Editing a nanobody against the CASTOR ACT domain-containing protein of Archaeoglobales, one variant at a time

The target is the CASTOR ACT domain-containing protein from Archaeoglobales, and the sequence used here may be only one domain of it. The binder is a nanobody of 116 residues, a single antibody domain that usually meets its target through three variable loops. Everything below, structures and outcomes alike, was computed by a model that judges interfaces; nothing was measured in a laboratory. Residues are numbered sequentially along each chain, not by an antibody scheme.

Target sequence: MIEFVGEEIEIHPERFAVVKLRSLPDVNYVAVVRNKYYEVVMPEKELVKLEKFVECETGYRLITLDINVPLDVVGYISKVSSALANAKVPILILSLYTDRILVKEEFLDKALSVLKELGFKVRR

Starting nanobody: QVQLVESGGGLVRTGGSLRLSCAASGSPSDIEVVKWYRQAPGLQREWIATILSTGLTGYASSVEGRFTGSRENEETVYLYLNNLEPEDTAVYYCEVPFKGQRRFYWGQGTQVTVSS

Co-folded model of the target and the binder:
């Protein structure tokens, strides 16, 4: 059984946008996925640098999960994502070396309640 | 049905000023990003400004220093056009994505005419 007692989360103060672009711009972004288009996660403030985008969804908050467990532990992110899904919190997961979650601003408080019930502590 | 209404255009002399507005109508919605474009006769549409819900703004070099965007409320954004020149004559459009939607909408535009 995986418990997150003593593990911290960081709530980033900025709002983020998820943007679909035909080309990868010179902006300050936190994630890029290449499919038919470039799917980019960036601070909302970076949107003023873009002349056009194919799609744009704003109002995201970024949560970093400061998890200190071995990378081969099974069921790790599944427990987090399942708890959020059970609470009807839509999320986007950005999990490479650092586990990060995007939630819409209106779901932030509920997301934090779920994460605290799992044992996470909010880093101030 | 969602409609965008641009207004505030008109006839003004060189050096004059106008205030354009971009408002959503037909349903309640939050305006998160407003982009302004203009189209002069026989030319392609030109991006001129972006205004975010936070009040942050970005401008094309052709209008920077003369045009100022501001957010009025969740449904209305203004674009102040100062020191207007005949070359600013165009139909001005706003483009918005509505909250919870992934498509952009354009209004009918508002005519700005700058005489010498």

The starting design had no placement on the target that could be trusted. Its loops carried a mixture of chemistry: acidic E32 in the first loop, greasy L52 and L56 in the second, and P97, basic R102 and aromatic F104 in the third. Which of them faced the target was unknown. Each variant below was built on the running best, the best design so far, and compared with it.

The first variant carried L52R, in the second loop. Leucine is greasy and uncharged, while arginine is long and positively charged. No reliable contact could be assigned to L52. For L52R, predicted binding to the target was lower, and the starting design remained the running best. R52 had no dependable placement either, so the contacts cannot explain the drop.

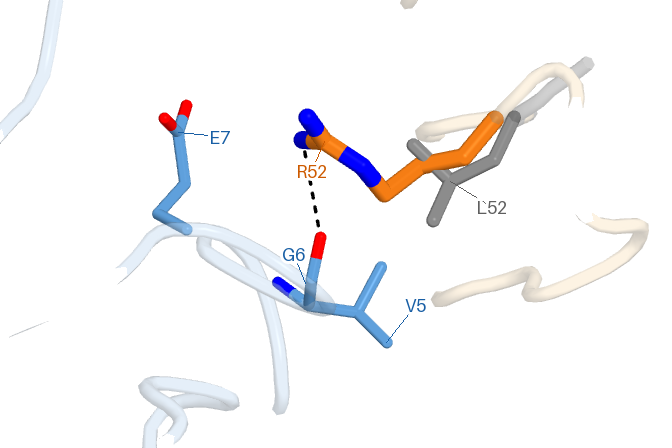
Close-up of L52R, with the old binder laid onto the new pose: old side chain gray, new one orange, and target residues V5, G6 and E7 blue. In every panel, a dashed line is a polar contact in that particular model; the text goes by what most predictions agree on, which may be fewer bonds.

The second variant combined E32I in the first loop, T50R and L56P in the second, and R102M in the third. Together these removed one acid and one base, added a base at 50, and put a rigid proline at 56. None of the old residues had a trustworthy contact. The verdict on the set was reduced predicted binding, and all four edits were dropped. The new residues had no settled pose, and with four edits made at once, no single one can be blamed.

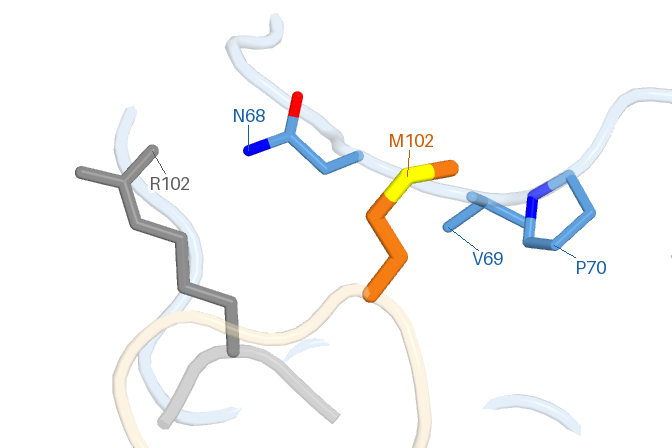
Close-up of R102M, with the old binder laid onto the new pose and target residues N68, V69 and P70 drawn.

The third variant carried E32L, V33F, T50V and L52R. Three of these edits made the surface greasier or bulkier, and the fourth brought back the arginine at 52. The old residues still had no contacts to rely on. The combined effect was predicted to be unfavorable for binding, so the starting design stayed in place. L52R had also lost when tried alone, but without a firm pose the shares of the other three cannot be separated.

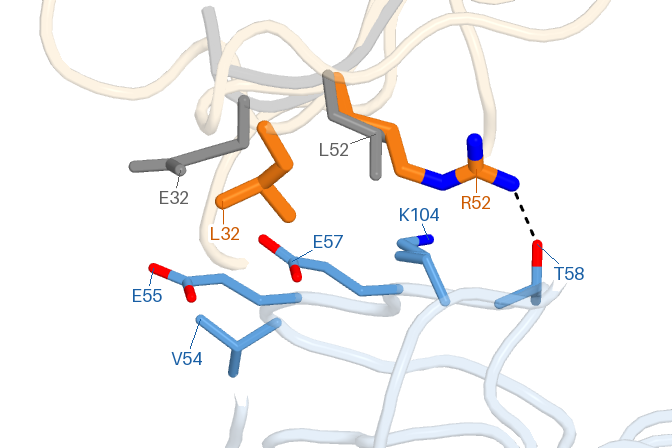
Close-up of L52R and E32L, with the old binder laid onto the new pose and target residues V54, E55, E57, T58 and K104 drawn.

The fourth variant made one small edit, G58A, near the end of the second loop. Glycine has no side chain and allows unusual backbone shapes; alanine adds one methyl group. G58 had no known contact. For the binder carrying G58A, the predicted association was disfavored relative to the running best, and glycine was kept. A58 had no reliable placement, though a loss of backbone freedom is one possible reason.

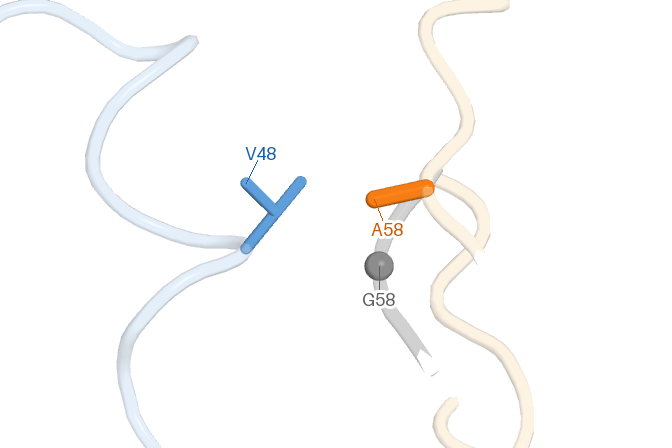
Close-up of G58A, with target residue V48 drawn.

The fifth variant combined L52M, T54E and T57Q in the second loop with F104M in the third. Methionine is greasy like leucine but more flexible; the glutamate added a negative charge, and F104M gave up an aromatic ring. What the old residues touched was again unclear. For this set, predicted binding was lower, and none of it was carried forward. The pose remained uncertain, so the result does not count against any one of the four.

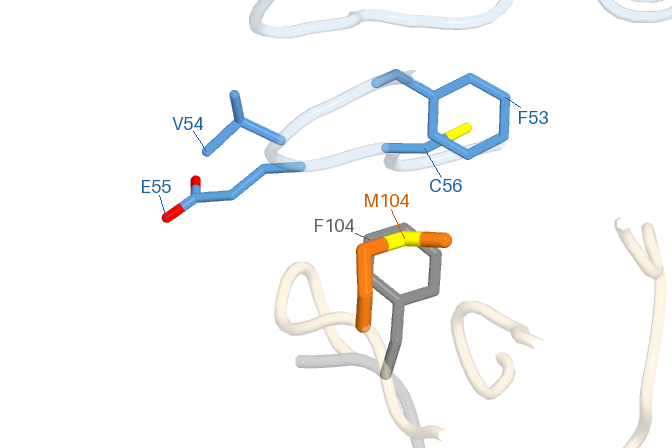
Close-up of F104M, with target residues F53, V54, E55 and C56 drawn.

The sixth variant brought together E32Y, T50Y, L52E and F104L. Two tyrosines added bulk, the greasy residue at 52 became acidic, and the ring at 104 was lost. The old side chains could not be tied to any target residue. The verdict was reduced predicted binding, and the starting design was retained. The new side chains were no better placed, leaving the cause open.

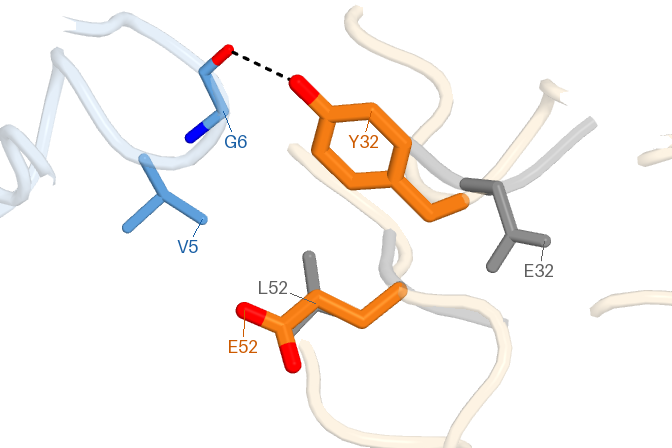
Close-up of E32Y and L52E, with the old binder laid onto the new pose and target residues V5 and G6 drawn.

The seventh variant carried only L56R, which exchanged a greasy side chain in the second loop for a positively charged one. L56 had no dependable contact. The effect was predicted to be unfavorable for binding, and leucine stayed. R56 could not be placed with confidence, so the contacts offer no explanation.

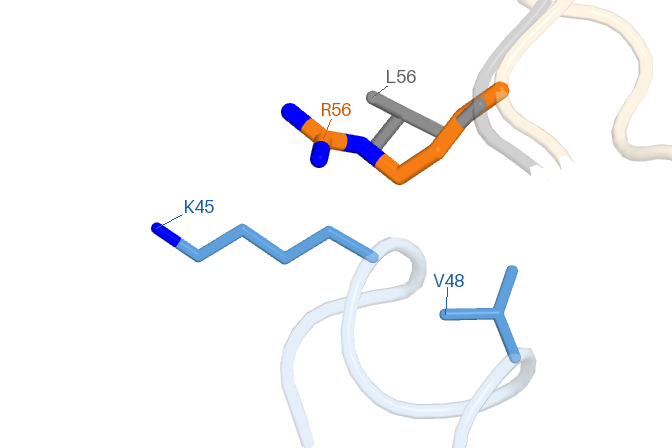
Close-up of L56R, with target residues K45 and V48 drawn.

The eighth variant carried P97W in the third loop, replacing a compact, rigid proline with the largest aromatic side chain. P97 had no assignable contact. For the binder carrying P97W, the association was predicted to be strongly favored over the running best, so W97 was carried forward. The model now gave a confident pose: W97 lay against F53, E55 and C56 of the target, and its side chain hydrogen-bonded to the backbone of C56. The broad aromatic surface, able to pack and hydrogen-bond at once, probably helped to fix the binder here.

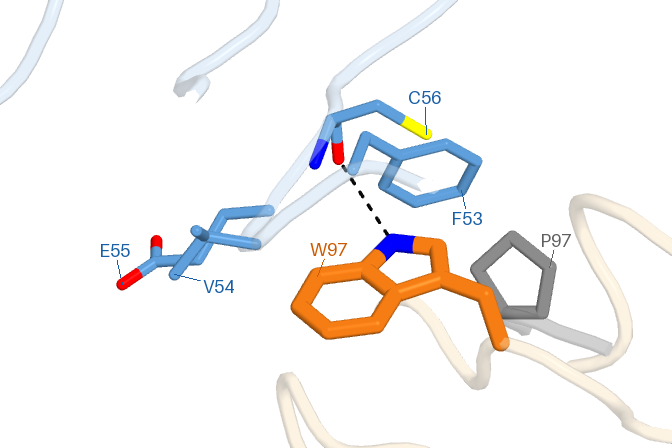
Close-up of P97W, with target residues F53, V54, E55 and C56 drawn.

The ninth variant, built on that design, carried E32Y, T50M, W97M and F104V. The old residues now had visible roles. E32 hydrogen-bonded to T58, including its backbone, and packed against it; T50 sat on V48; W97 made the contacts just described; and F104 packed on F53. For this set, predicted binding was far lower, and the running best was unchanged. The confident pose disappeared. Losing the aromatic W97 may have contributed, but the four edits were not tested separately.

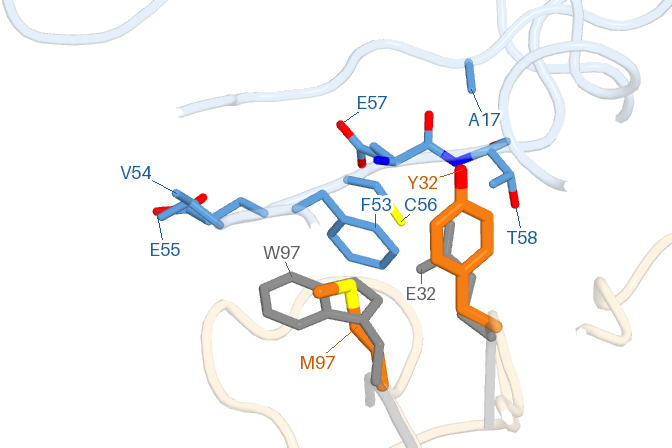
Close-up of W97M and E32Y, with the variant laid onto the earlier design's pose and target residues A17, F53, V54, E55, C56, E57 and T58 drawn.

The tenth variant carried L52E alone. In the running best, L52 nestled against E44, L47 and V48 on a target helix. The verdict on L52E was strongly reduced predicted binding, and leucine was kept. No trustworthy pose survived. A likely reason is that the edit put a negative charge beside greasy L47 and V48 and acidic E44.

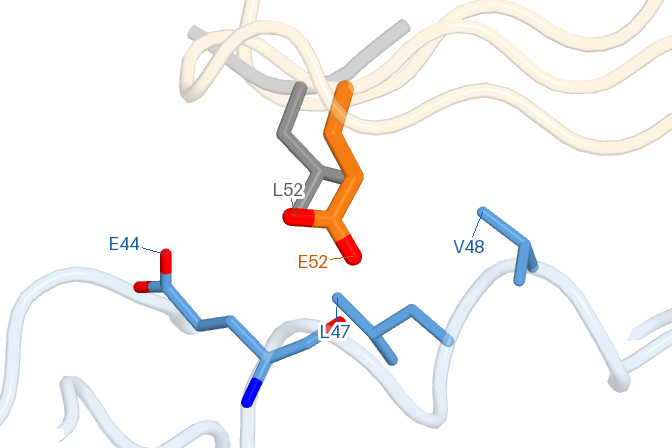
Close-up of L52E, with target residues E44, L47 and V48 drawn.

The eleventh variant carried V33I, which adds a single carbon to a greasy side chain in the first loop. V33 packed on F53. The effect was predicted to be unfavorable for binding, so V33 stayed. Yet I33 packed on both F53 and C56, a slightly wider contact, so the contacts do not account for the loss.

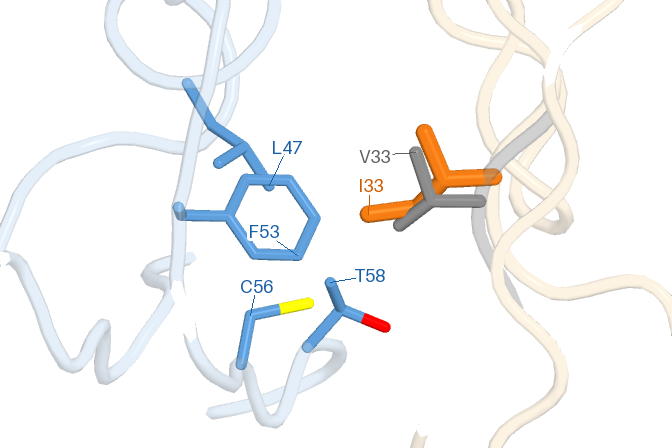
Close-up of V33I, with target residues L47, F53, C56 and T58 drawn.

The twelfth variant combined E32L, V33M, T50M and T57W. It replaced the E32 side chain that hydrogen-bonded to T58, the V33 that packed on F53, the T50 that packed on V48, and T57, which only grazed V48. For this binder, the predicted association was heavily disfavored relative to the running best, and all four edits were discarded. The confident pose was lost. Leucine cannot replace glutamate's side-chain hydrogen bonds, which may be part of the reason, but the edits came as a group.

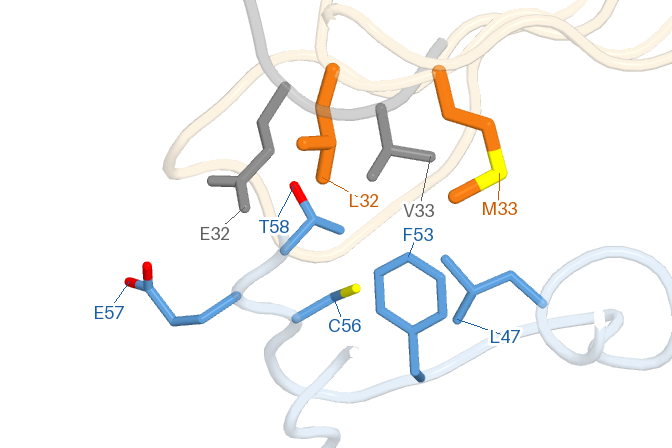
Close-up of E32L and V33M, with target residues L47, F53, C56, E57 and T58 drawn.

The thirteenth variant carried T54S, trimming a methyl group but keeping the hydroxyl. T54 packed against R15 of the target. For T54S, predicted binding was about steady, and the running best kept T54. S54 still packed on R15 and also hydrogen-bonded to E44. The lost methyl and the added hydrogen bond may roughly have offset each other.

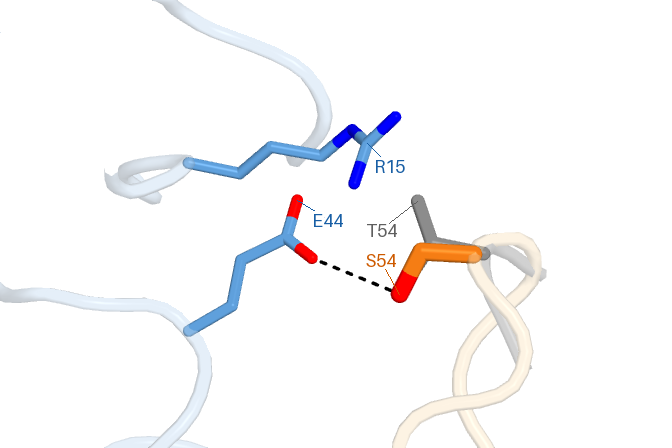
Close-up of T54S, with target residues R15 and E44 drawn.

The fourteenth variant carried E32D, L52M, R102K and F104A. The first three kept the general character of the old side chain, while the last removed an aromatic ring. E32 bonded to and packed on T58, L52 covered E44, L47 and V48, R102 formed a salt bridge with E55, and F104 packed on F53. The verdict was improved predicted binding, and all four edits were carried forward. D32 kept a hydrogen bond to T58, and M52 reached T58 as well as the old helix contacts. K102 made only slight contact with E55, and A104 had no lasting contact. Nearby, the side chain of the binder's K35 gained a hydrogen bond to the backbone of L50 and packed on F53, while V33 and L56 lost some packing. Removing the bulky ring may have let the binder resettle, but the gain belongs to the set.

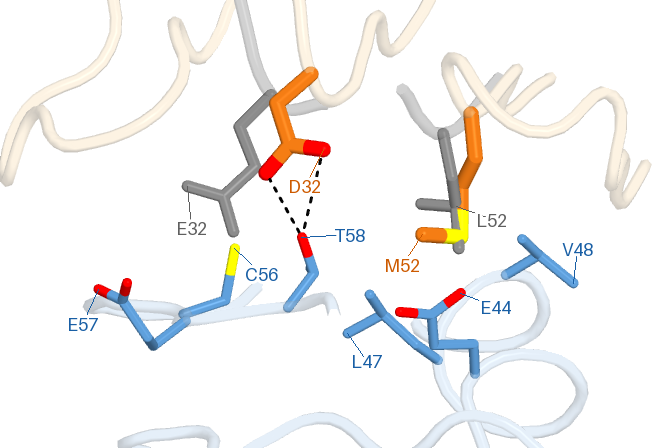
Close-up of L52M and E32D, with target residues E44, L47, V48, C56, E57 and T58 drawn.

The fifteenth variant tried V33I again, now on the resettled design. Here V33 made only light contact with F53, C56 and T58. The effect was predicted to be favorable for binding, and I33 was carried forward. I33 touched the same three residues lightly and reached L47 too. The extra greasy surface may suit this arrangement better than the earlier one. The same edit thus had opposite outcomes in two backgrounds.

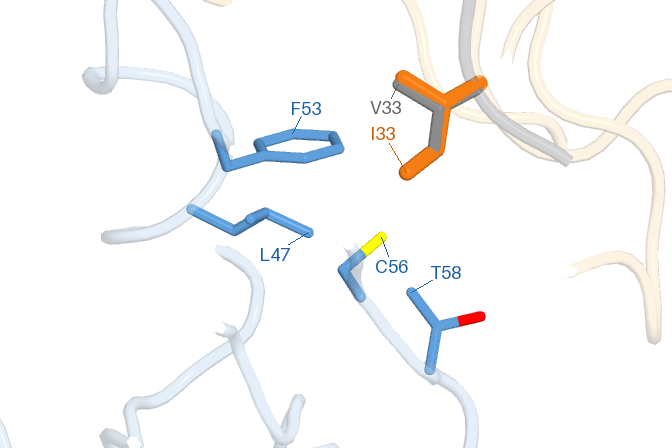
Close-up of V33I in the later background, with target residues L47, F53, C56 and T58 drawn.

The sixteenth variant carried T57Y, turning a small polar residue into a large aromatic one. T57 merely brushed V48. For the binder carrying T57Y, the predicted association was strongly disfavored relative to the running best, and threonine was kept. Y57 touched V48 no more firmly. Elsewhere L56 lost its packing on E44, while Y37, W97 and K102 gained contacts. That balance does not explain so large a drop.

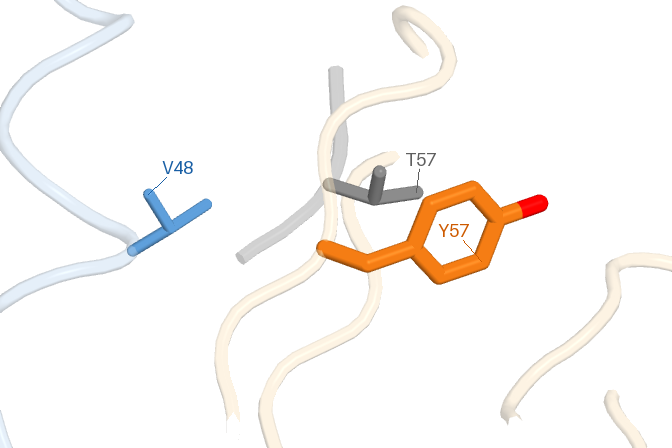
Close-up of T57Y, with target residue V48 drawn.

The seventeenth variant carried Q101W, placing a large aromatic side chain in the third loop. Q101 had no steady contact with the target. For Q101W, predicted binding was lower, and glutamine stayed. W101 found no steady contact either, so the interface gives no reason for the loss.

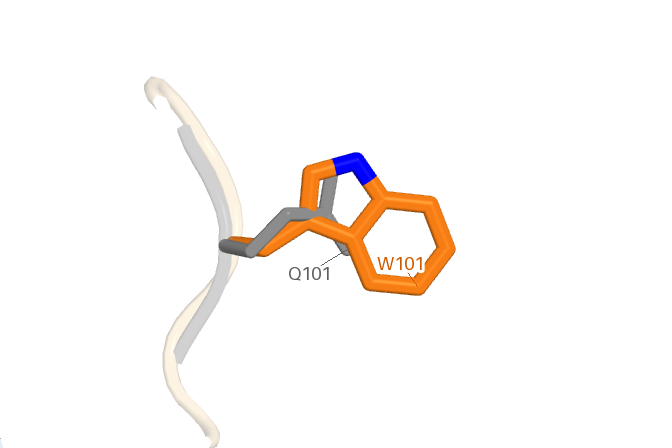
Close-up of Q101W, with no target residue near enough to be drawn.

The best design overall was therefore the one completed by V33I in the fifteenth variant. It carried E32D, V33I, L52M, P97W, R102K and F104A, and its predicted binding was far better than that of the starting design.

Final nanobody: QVQLVESGGGLVRTGGSLRLSCAASGSPSDIDIVKWYRQAPGLQREWIATIMSTGLTGYASSVEGRFTGSRENEETVYLYLNNLEPEDTAVYYCEVWFKGQKRAYWGQGTQVTVSS

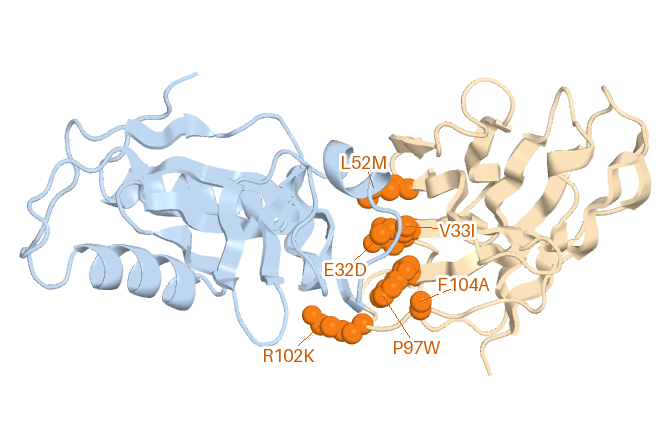
The whole final complex, with the target pale blue, the binder pale orange, and the side chains that differ from the start shown as orange spheres.

In these predictions, the target offers a helix with a greasy face at L47 and V48, a loop running through L50, E51 and F53, and a strand from E55 to T58. The predictions favor a large aromatic residue at 97, where tryptophan packs on F53 and E55; methionine there lost, though only alongside other edits. Position 52 favors a flexible greasy side chain against L47 and V48. Glutamate and arginine each lost there alone, while methionine appeared in one losing set and one winning set.

At 32, a short acid that can hydrogen-bond to T58 looks best, since isoleucine, leucine and tyrosine appeared only in losing sets. A basic residue at 102 suits acidic E55, and K35 serves the loop by hydrogen-bonding to the backbones of L50 and E51, though other residues at 35 were never tried. T50 rests on V48, and every replacement lost as part of a set. L56 packs on E44 and K45, and arginine lost there.

The predictions advise against charge at 52, bulk at 57 or 101, and even a methyl group at 58. Alanine at 104 is acceptable in the final setting, but its own contribution is unknown. Isoleucine at 33 should be judged only in its background, because the same edit lost before the binder resettled and won afterward.